# Designing a nanobody against a DUF2059 domain-containing protein from Flavobacteriaceae

Target sequence: MKKTILVFVLLGNLFVSHAQANKKDVKNLLEVSGVTSKYELIVDQFSDQLPKESQANFKKDVQIYIDKLINKEVEQYAAAFSQDEILKLIEFYKSPLGIKLLQKTSEIDNTLEQEIDNNQAELQSVIMKYFM

Starting nanobody, numbered sequentially rather than by an antibody scheme: QVQLQESGGGLVQAGGSLRLSCAASGNTFSSAGVGWYRQAPGKEREFVAAIFRSGIKVYADSVKGRFTISRDNAKNTVYLQMNSLKPEDTAVYYCASLYGSYWGQGTQVTVSS

Predicted starting complex, target first:
């Protein structure tokens, strides 16, 4: 009796967990977690290097590719997480701690970007030494 | 470069209302979402509300039901409608981007009893 009940519970959970998560909710998760904002900031950084009259067209053209990437990420998340898990993640990122994580992660990423650039220059120097 | 400028602060009696505005200059206003924060004298800055590019809104528990955040993309402006104000809401209110760490200079809100 107990083993049969356990098996039905596990099979029921298995069927539920194969349901694909709602794509609109996955898009919301990618937004509140900062994924889409990160892409937009990177595009802005490249755009700022262009003549002002080219910036709007550049952002428009690149956005087509960013949208394709986001849509692929949405499909991957929808397959990897259940609907309930997506909703719980959204709830976390909308909490005060989640908002703080988003903002502080942005600050930390900017600080580390300078460290990454320095390390890449040093690594390139080491690599050049061995390949000359 | 993005600049954020708050306005609409002032003196108001308890139970009254104010509407704060956060105007952005530059191209990055809507990309990161915008938050409102506040800081009372001698206290840490605390989160009040945020609005994302898609219109998703987030509120601190202390202001839910009293404050409403909104955005006007044509004006590059985010609004904080503050109703049923309490003396505890007295603070300097700051708007900030949620990503990229751009901050305004703040606007004073004073709620007298």
């Amino acid at each position: 009796m107990k083993k049969t009940i356990l098996v039905f519970v596990l099979l029921g959970n298995l069927f539920v967990s194969h349901a694909q998560a709602n794509k609109k909710d996955v898009k919301n998760l990618l937004e509140v977690s900062g994924v889409t904002s990160k892409y937009e900031l990177i595009v802005d950084q490249f755009s700022d290097q262009l003549p002002k009259e080219s910036q709007a067209n550049f952002k428009k053209d690149v956005q087509i590719y960013i949208d394709k990437l986001i849509n692929k990420e949405v499909e991957q998340y929808a397959a990897a997480f259940s609907q309930d898990e997506i909703l719980k993640l959204i709830e976390f990122y909308k909490s005060p701690l989640g908002i703080k994580l988003l903002q502080k992660t942005s600050e930390i990423d900017n600080t580390l970007e300078q460290e990454i650039d320095n390390n890449q220059a040093e690594l390139q120097s080491v690599i050049m030494k061995y390949f000359m | 470069q993005v600049q954020l400028q708050e306005s609409g602060g002032g003196l108001v009696q308890a139970g009254g209302s104010l509407r704060l505005s956060c105007a952005a200059s530059g191209n990055t206003f809507s990309s990161a979402g915008v938050g409102w924060y506040r800081q009372a004298p001698g206290k840490e800055r605390e989160f009040v509300a945020a609005i994302f590019r898609s219109g998703i809104k987030v509120y601190a528990d202390s202001v839910k039901g009293r404050f409403t955040i909104s955005r006007d993309n044509a004006k590059n402006t985010v609004y904080l409608q503050m109703n049923s104000l309490k003396p505890e809401d007295t603070a300097v209110y700051y708007c900030a981007s949620l990503y990229g760490s751009y901050w305004g200079q703040g606007t004073q809100v004073t709620v007298s009893s």

All structures and binding outcomes here are a model's predictions, not measurements.

## Around the CDR2 loop

What happens when the starting nanobody, our first reference, takes the edits Asn27→Val, Lys57→Leu and Val58→Gln? By the model, it becomes far less likely to bind, with no reliable placement on the target. Asn27 and Lys57 only graze the target in the reference, while Val58 rests against target Lys94 and Ile99. A longer, polar glutamine may fit poorly there, though the three edits cannot be separated.

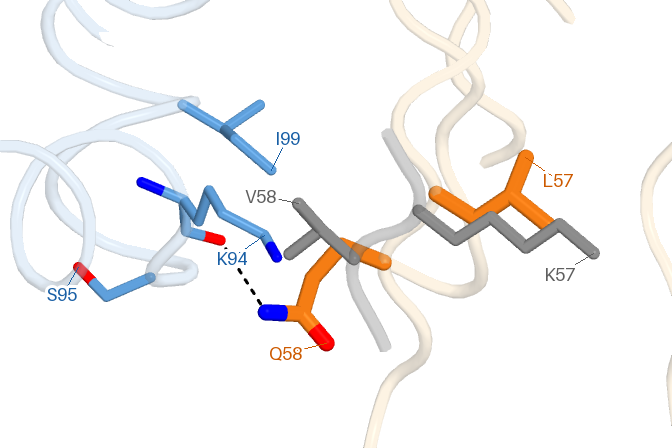
Val58→Gln and Lys57→Leu near target Lys94, Ser95 and Ile99, with old side chains in gray, new ones in orange and target residues in blue. The close-ups each come from a single predicted structure, whose polar contacts are dashed; the text follows the consensus of the predictions, so the two can differ.

How do Ser31→Lys and Phe52→Leu fare? This candidate is far less likely to bind, and the model cannot settle on a pose. Ser31 normally touches target Glu40, and the Phe52 ring lies against target Glu31, Val32, Ile99 and Leu102. Leucine is also hydrophobic, but may be too small to cover that largely nonpolar patch.

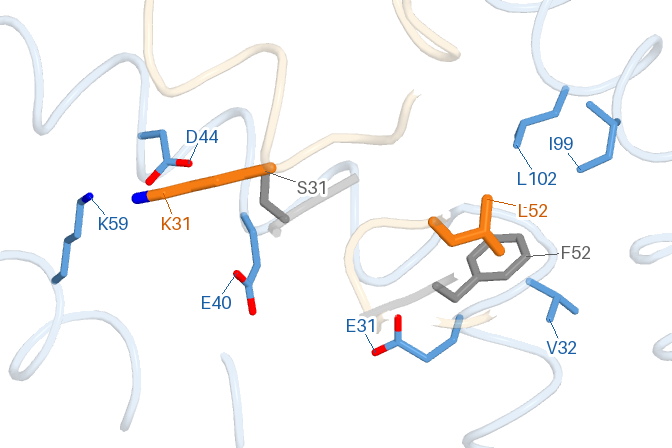
Phe52→Leu and Ser31→Lys with target Glu31, Val32, Glu40, Ile99 and Leu102.

What about Ser31→Ala with Ile56→Leu? The model rates this pair less likely to bind. Alanine keeps the contact with target Glu40, but where Ile56 sits snugly on target Asn28 and Val32, leucine only brushes target Glu31 and Val32. The looser fit suggests that side-chain branching matters here.

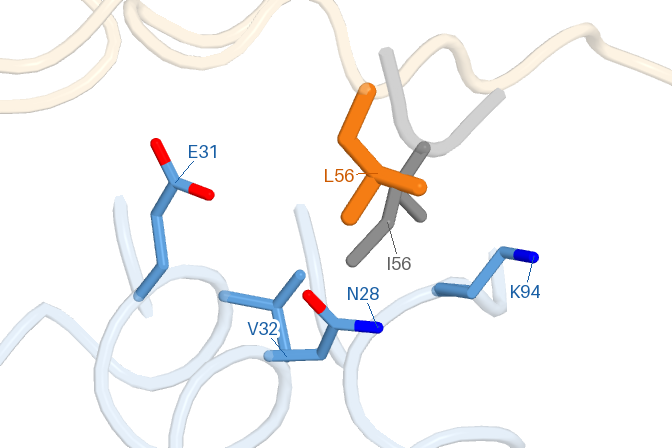
Ile56→Leu beside target Asn28, Glu31, Val32 and Lys94.

## The aromatic side chains of CDR2 and CDR3

What do Ser31→Asn and Tyr99→Trp do? The predicted chance of binding is about the same, so the reference stays. Asparagine still meets target Glu40. In CDR3, Tyr99 lies against target Lys38, Leu41, Leu102 and Ser106 and hydrogen-bonds to target Asp109. Tryptophan keeps Leu102 and trades the rest for target Gly34 and Ser37, suggesting that this area accepts different ways of packing.

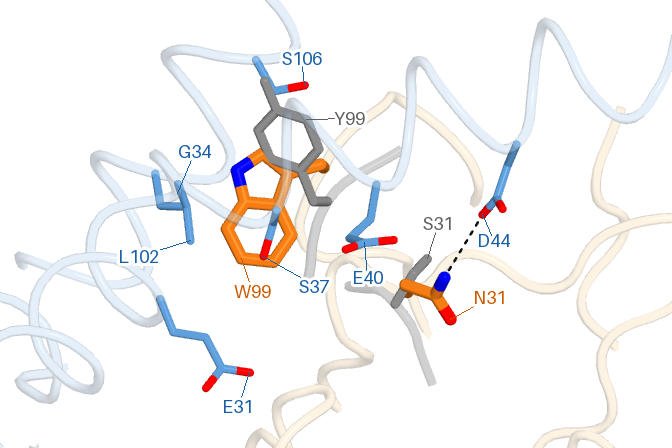
Tyr99→Trp and Ser31→Asn with target Gly34, Ser37, Glu40 and Leu102.

And Phe52→Ile with Tyr99→Phe? Binding is far less likely in the model, which finds no convincing complex. Phenylalanine lacks the hydroxyl that reaches target Asp109, but the tryptophan candidate does without that bond too. Suspicion therefore falls more on the ring lost from nanobody position 52.

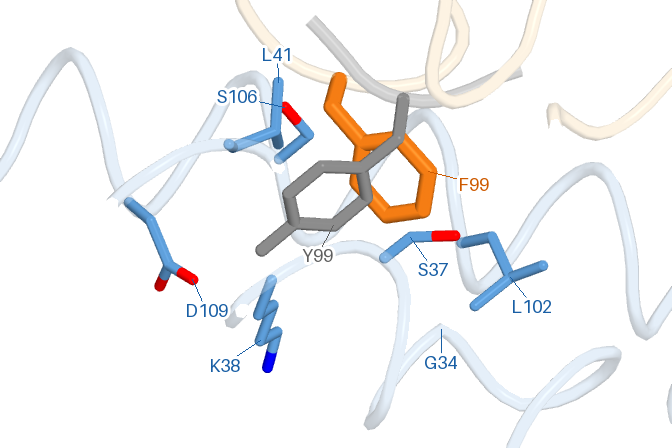
Tyr99→Phe among target Lys38, Leu41, Leu102, Ser106 and Asp109.

How does the nanobody respond to Phe52→Met, Tyr99→Leu and Gly100→Asp? It is predicted to be far less likely to bind, and its pose is uncertain. Flexible methionine may be a poor substitute for a flat ring. Aspartate also adds bulk and charge where the Gly100 backbone hydrogen-bonds to target Ser106. Any of the three edits could contribute.

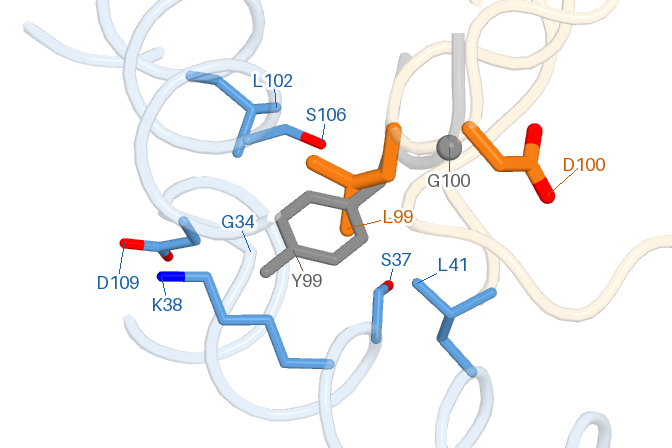
Tyr99→Leu and Gly100→Asp near target Leu41, Leu102, Ser106 and Asp109.

What follows from Phe52→Ile with Ser54→Gly? The model again gives no dependable pose and judges binding far less likely. Ser54 hydrogen-bonds to target Glu31 through both backbone and side chain. Glycine removes the hydroxyl and may loosen the loop, adding to any cost of losing the Phe52 ring.

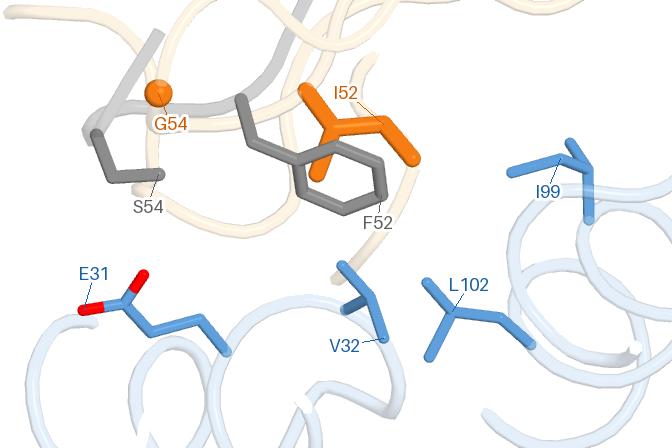
Phe52→Ile and Ser54→Gly with target Glu31, Val32, Ile99 and Leu102.

Where do Thr28→Val, Phe52→Ile and Arg53→His lead? They give a candidate far less likely to bind by the model, with no clear docking position. Thr28 only skims target Asp44, but Arg53 forms a salt bridge with target Glu40, which a shorter, mostly neutral histidine is unlikely to replace. Because Phe52 changes too, the histidine's share is unknown.

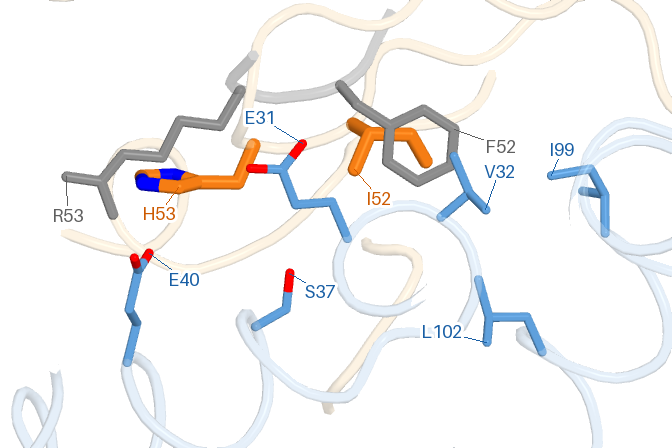
Phe52→Ile and Arg53→His near target Glu31, Val32, Glu40, Ile99 and Leu102.

## The rim and the charged contacts

What is the effect of Val58→Ala and Ser101→Asn? The model finds this candidate more likely to bind, and it becomes the reference. Ala58 keeps valine's contact with target Lys94 but, in this pose, not the one with target Ile99. Asn101 touches target Glu107 as serine does, and framework Phe47 gains target Pro96. A smaller residue at position 58 may let the framework settle closer, but neither edit is tested alone.

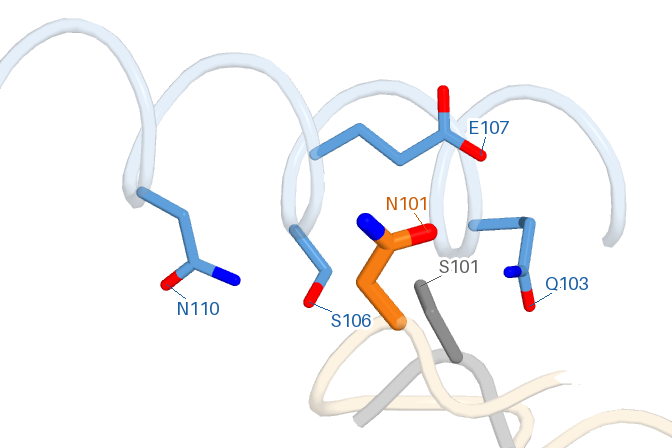
Ser101→Asn beside target Gln103, Ser106, Glu107 and Asn110.

How does this reference take Arg53→Asp and Tyr99→Leu? Its modelled chance of binding falls sharply, and no trustworthy pose emerges. Aspartate puts a negative charge where Arg53 pairs with target Glu40 and bonds through its backbone to target Glu31, so repulsion is a plausible cause. Leucine also removes the ring from CDR3, with an effect this pair cannot isolate.

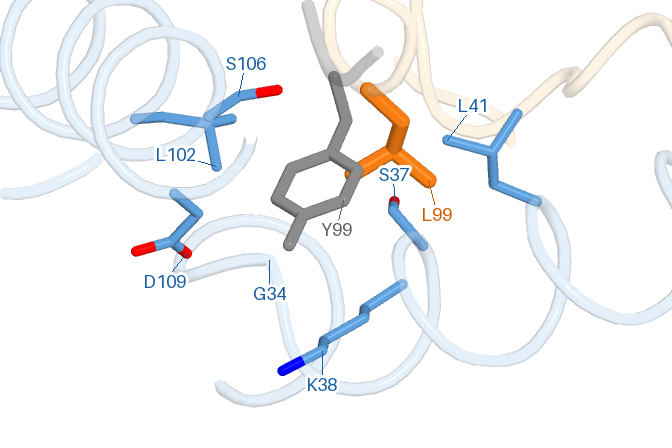
Tyr99→Leu, overlaid on the reference pose, with target Lys38, Leu41, Leu102 and Ser106.

What comes of Ser31→Gln and Leu98→Arg? This candidate is less likely to bind, according to the model. Gln31 only grazes target Glu40 and Asp44. Leu98 rests on target Ile99 and Leu102, whereas arginine leaves Ile99 and hydrogen-bonds to the backbone of target Glu31 and Val32. Meanwhile, CDR3 loses backbone bonds to target Gln103 and Ser106 and its contact with target Glu107. The new bonds may come at the price of displacing the loop.

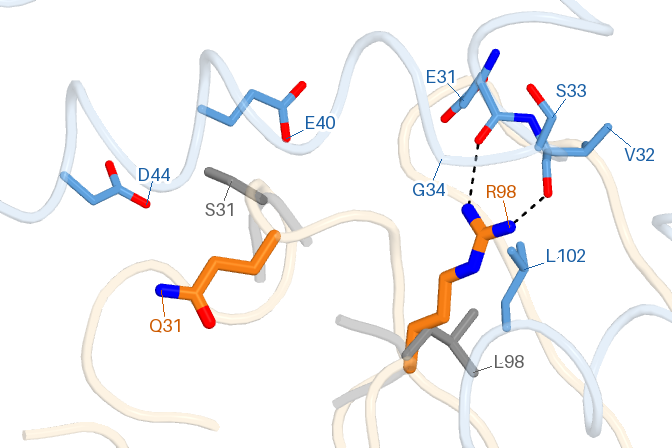
Leu98→Arg and Ser31→Gln with target Glu31, Val32, Glu40, Asp44 and Leu102.

What about Lys57→Arg with Tyr102→Asp? The model sees essentially no change in the likelihood of binding, and neither edit is kept. Arginine, like lysine, just brushes target Lys94, while aspartate gives up tyrosine's faint contact with target Leu41. Both positions look peripheral. Nanobody Ser31 gains hydrogen bonds to target Ser37 and Glu40, with no evident benefit.

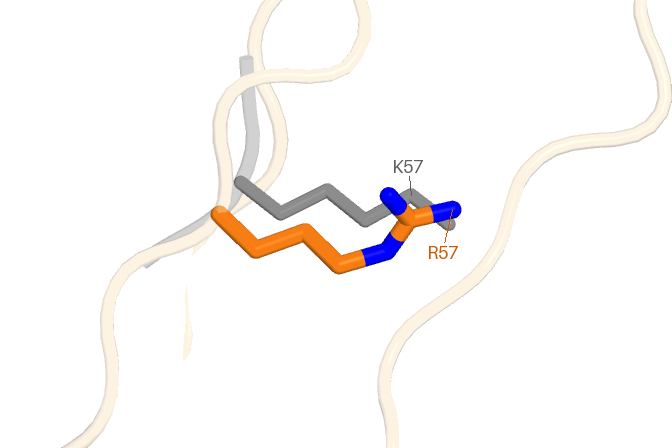
Lys57→Arg, with no target residue close enough to be drawn.

## The hydrophobic contacts and their neighbours

How do Phe52→Ile and Tyr99→Lys perform together? Binding becomes far less likely by the model, which cannot place the nanobody with confidence. Lysine brings a positive charge close to target Lys38 and the nonpolar target Leu41 and Leu102, which may be unfavorable. However, every candidate lacking Phe52 has lost its pose, so lysine need not be the cause.

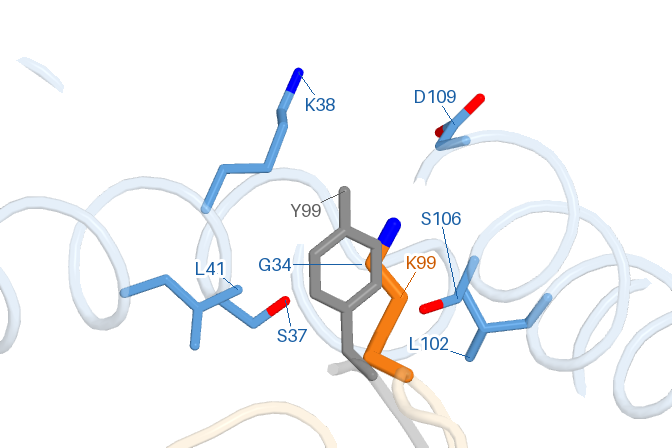
Tyr99→Lys among target Lys38, Leu41, Leu102, Ser106 and Asp109.

What do Ser54→Thr, Ile56→Tyr and Tyr102→Leu bring? The result is a candidate the model considers less likely to bind. Tyr56 keeps isoleucine's contacts, adding a hydrogen bond to target Asn28 and a contact with target Ile90, while leucine at position 102 makes no lasting contact. Thr54 touches target Asn28 and Glu31 but lacks serine's hydrogen bonds to Glu31, and nanobody Phe52 and Arg53 lose their hold on that glutamate too. The bulkier residues may push CDR2 off this anchor.

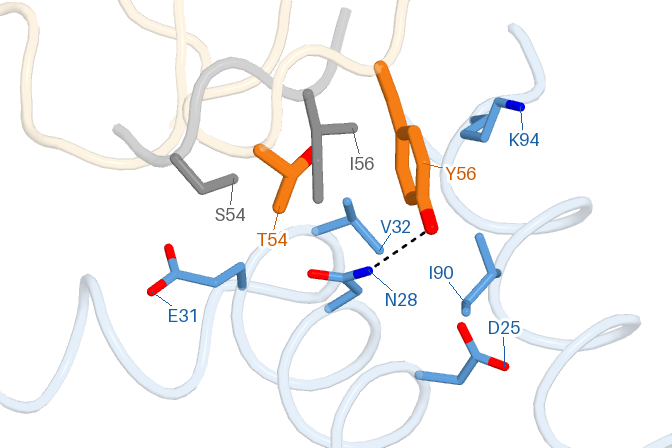
Ile56→Tyr and Ser54→Thr with target Asn28, Glu31, Val32, Ile90 and Lys94.

What happens with Lys57→Thr and Tyr99→Leu? By the model, the nanobody is more likely to bind, and both edits enter the reference. Thr57 still only skims target Lys94, but removes a positive charge beside it. Leu99 keeps tyrosine's contacts with target Lys38, Leu41 and Leu102, swapping target Ser106 for Ser37. Nanobody Asn27 gains target Asp44, while Ser97 and Trp103 let go of target Gln103.

These contacts do not clearly explain the gain. They do indicate that position 99 needs no ring, which points to Arg53→Asp as the likelier problem in the earlier pairing with Tyr99→Leu.

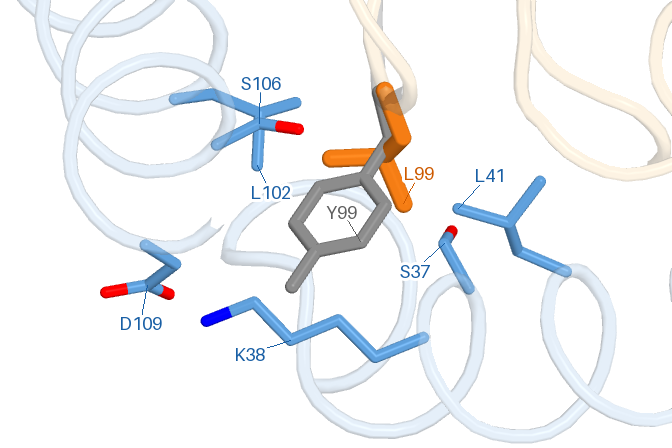
Tyr99→Leu with target Ser37, Lys38, Leu41, Leu102 and Ser106.

## Where CDR1 and CDR3 meet the target

How does the design fare with Ser31→Leu, Gly33→Leu and Leu98→Ile? It is predicted to be more likely to bind, and all three edits carry forward. Leu31 gives up serine's contacts with target Glu40 and Asp44, but nanobody Thr28 picks up both, and Phe29 gains target Ser37. Leu33 lightly touches target Ile99 and Leu102, which glycine does not reach. Ile98 lies on target Ile99 and Gln103 instead of Leu102. A repositioned CDR1 and a better-filled hydrophobic patch may both help, though no single edit can be credited.

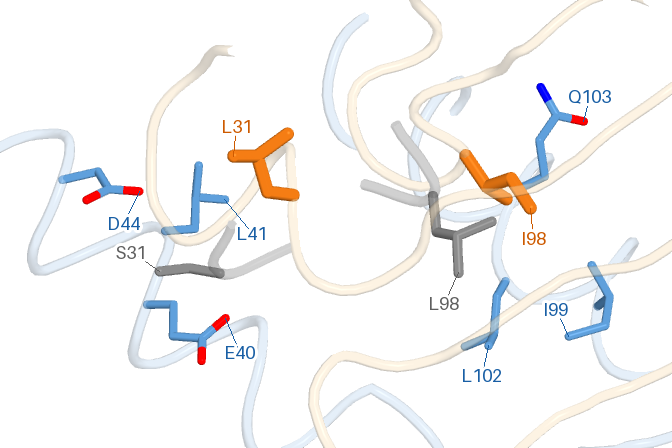
Leu98→Ile and Ser31→Leu with target Glu40, Asp44, Ile99, Leu102 and Gln103.

What do Ile98→Ala and Leu99→His do? They make binding far less likely in the model. Ala98 keeps target Gln103 and gains a backbone bond to target Ser106, but loses target Ile99. His99 only brushes target Ser37 and Ser106, giving up leucine's packing on target Leu102 and its backbone bond to Ser106. CDR1 also loses contacts with target Glu40 and Asp44. Stripping nonpolar bulk from CDR3 probably costs more than the scattered new contacts repay.

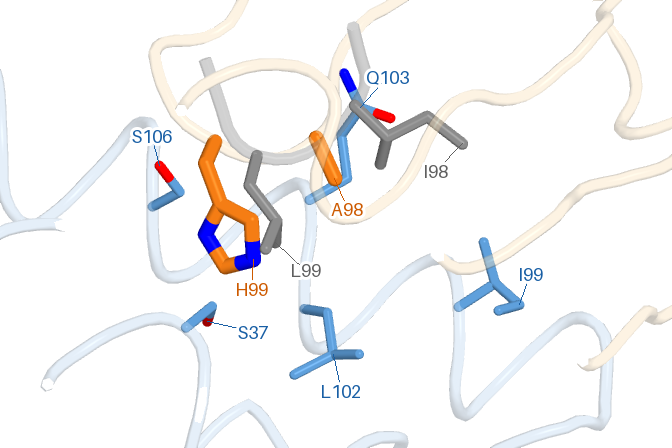
Leu99→His and Ile98→Ala near target Ser37, Ile99, Leu102, Gln103 and Ser106.

And Phe29→Tyr with Asn101→Ser? The candidate is about as likely to bind as the reference, by the model, and is not adopted. Tyr29 preserves phenylalanine's contacts with target Ser37, Glu40, Leu41 and Asp44 and adds a hydrogen bond to target Ser106. Ser101 loses asparagine's bond to target Gln103 and most of its contact with target Glu107. The changes may cancel, or both may matter little.

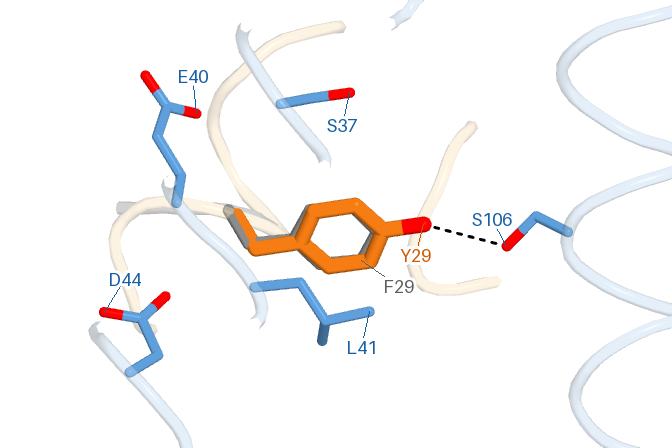
Phe29→Tyr beside target Ser37, Glu40, Leu41, Asp44 and Ser106.

## What this target wants from a binder

The best design carries Ser31→Leu, Gly33→Leu, Lys57→Thr, Val58→Ala, Leu98→Ile, Tyr99→Leu and Ser101→Asn. The model places it confidently and rates it far more likely to bind than the starting nanobody.

Its sequence: QVQLQESGGGLVQAGGSLRLSCAASGNTFSLALVGWYRQAPGKEREFVAAIFRSGITAYADSVKGRFTISRDNAKNTVYLQMNSLKPEDTAVYYCASILGNYWGQGTQVTVSS

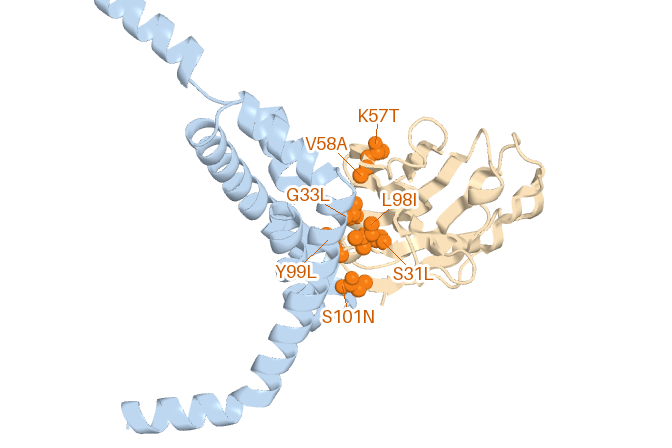
The final complex, with the target in pale blue, the nanobody in pale orange and side chains that differ from the start as orange spheres.

The predictions favor hydrophobic cover over target Val32, Ile99 and Leu102. Nanobody Phe52 is central, since every candidate replacing it loses its pose, although always alongside other edits. Around it, the favored residues are isoleucine at 56, framework Phe47, and sizeable nonpolar side chains at 98 and 99, with no ring required at 99.

On the acidic side, the predictions favor Arg53 paired with target Glu40 and a small hydroxyl-bearing Ser54 bonded to target Glu31. CDR1 extends the interface with backbone bonds to target Asp44 and an aromatic residue at 29 against target Leu41. At the rim, the best design has a small Ala58 and neutral Thr57 near target Lys94, while nanobody positions 31 and 101 accept varied side chains.

The predictions argue against losing the ring at 52, placing an acid at 53, crowding 54 and 56, or trading the nonpolar pair at 98 and 99 for small, polar or charged residues. New hydrogen bonds do not appear to repay the loss of the contacts that hold these loops in place.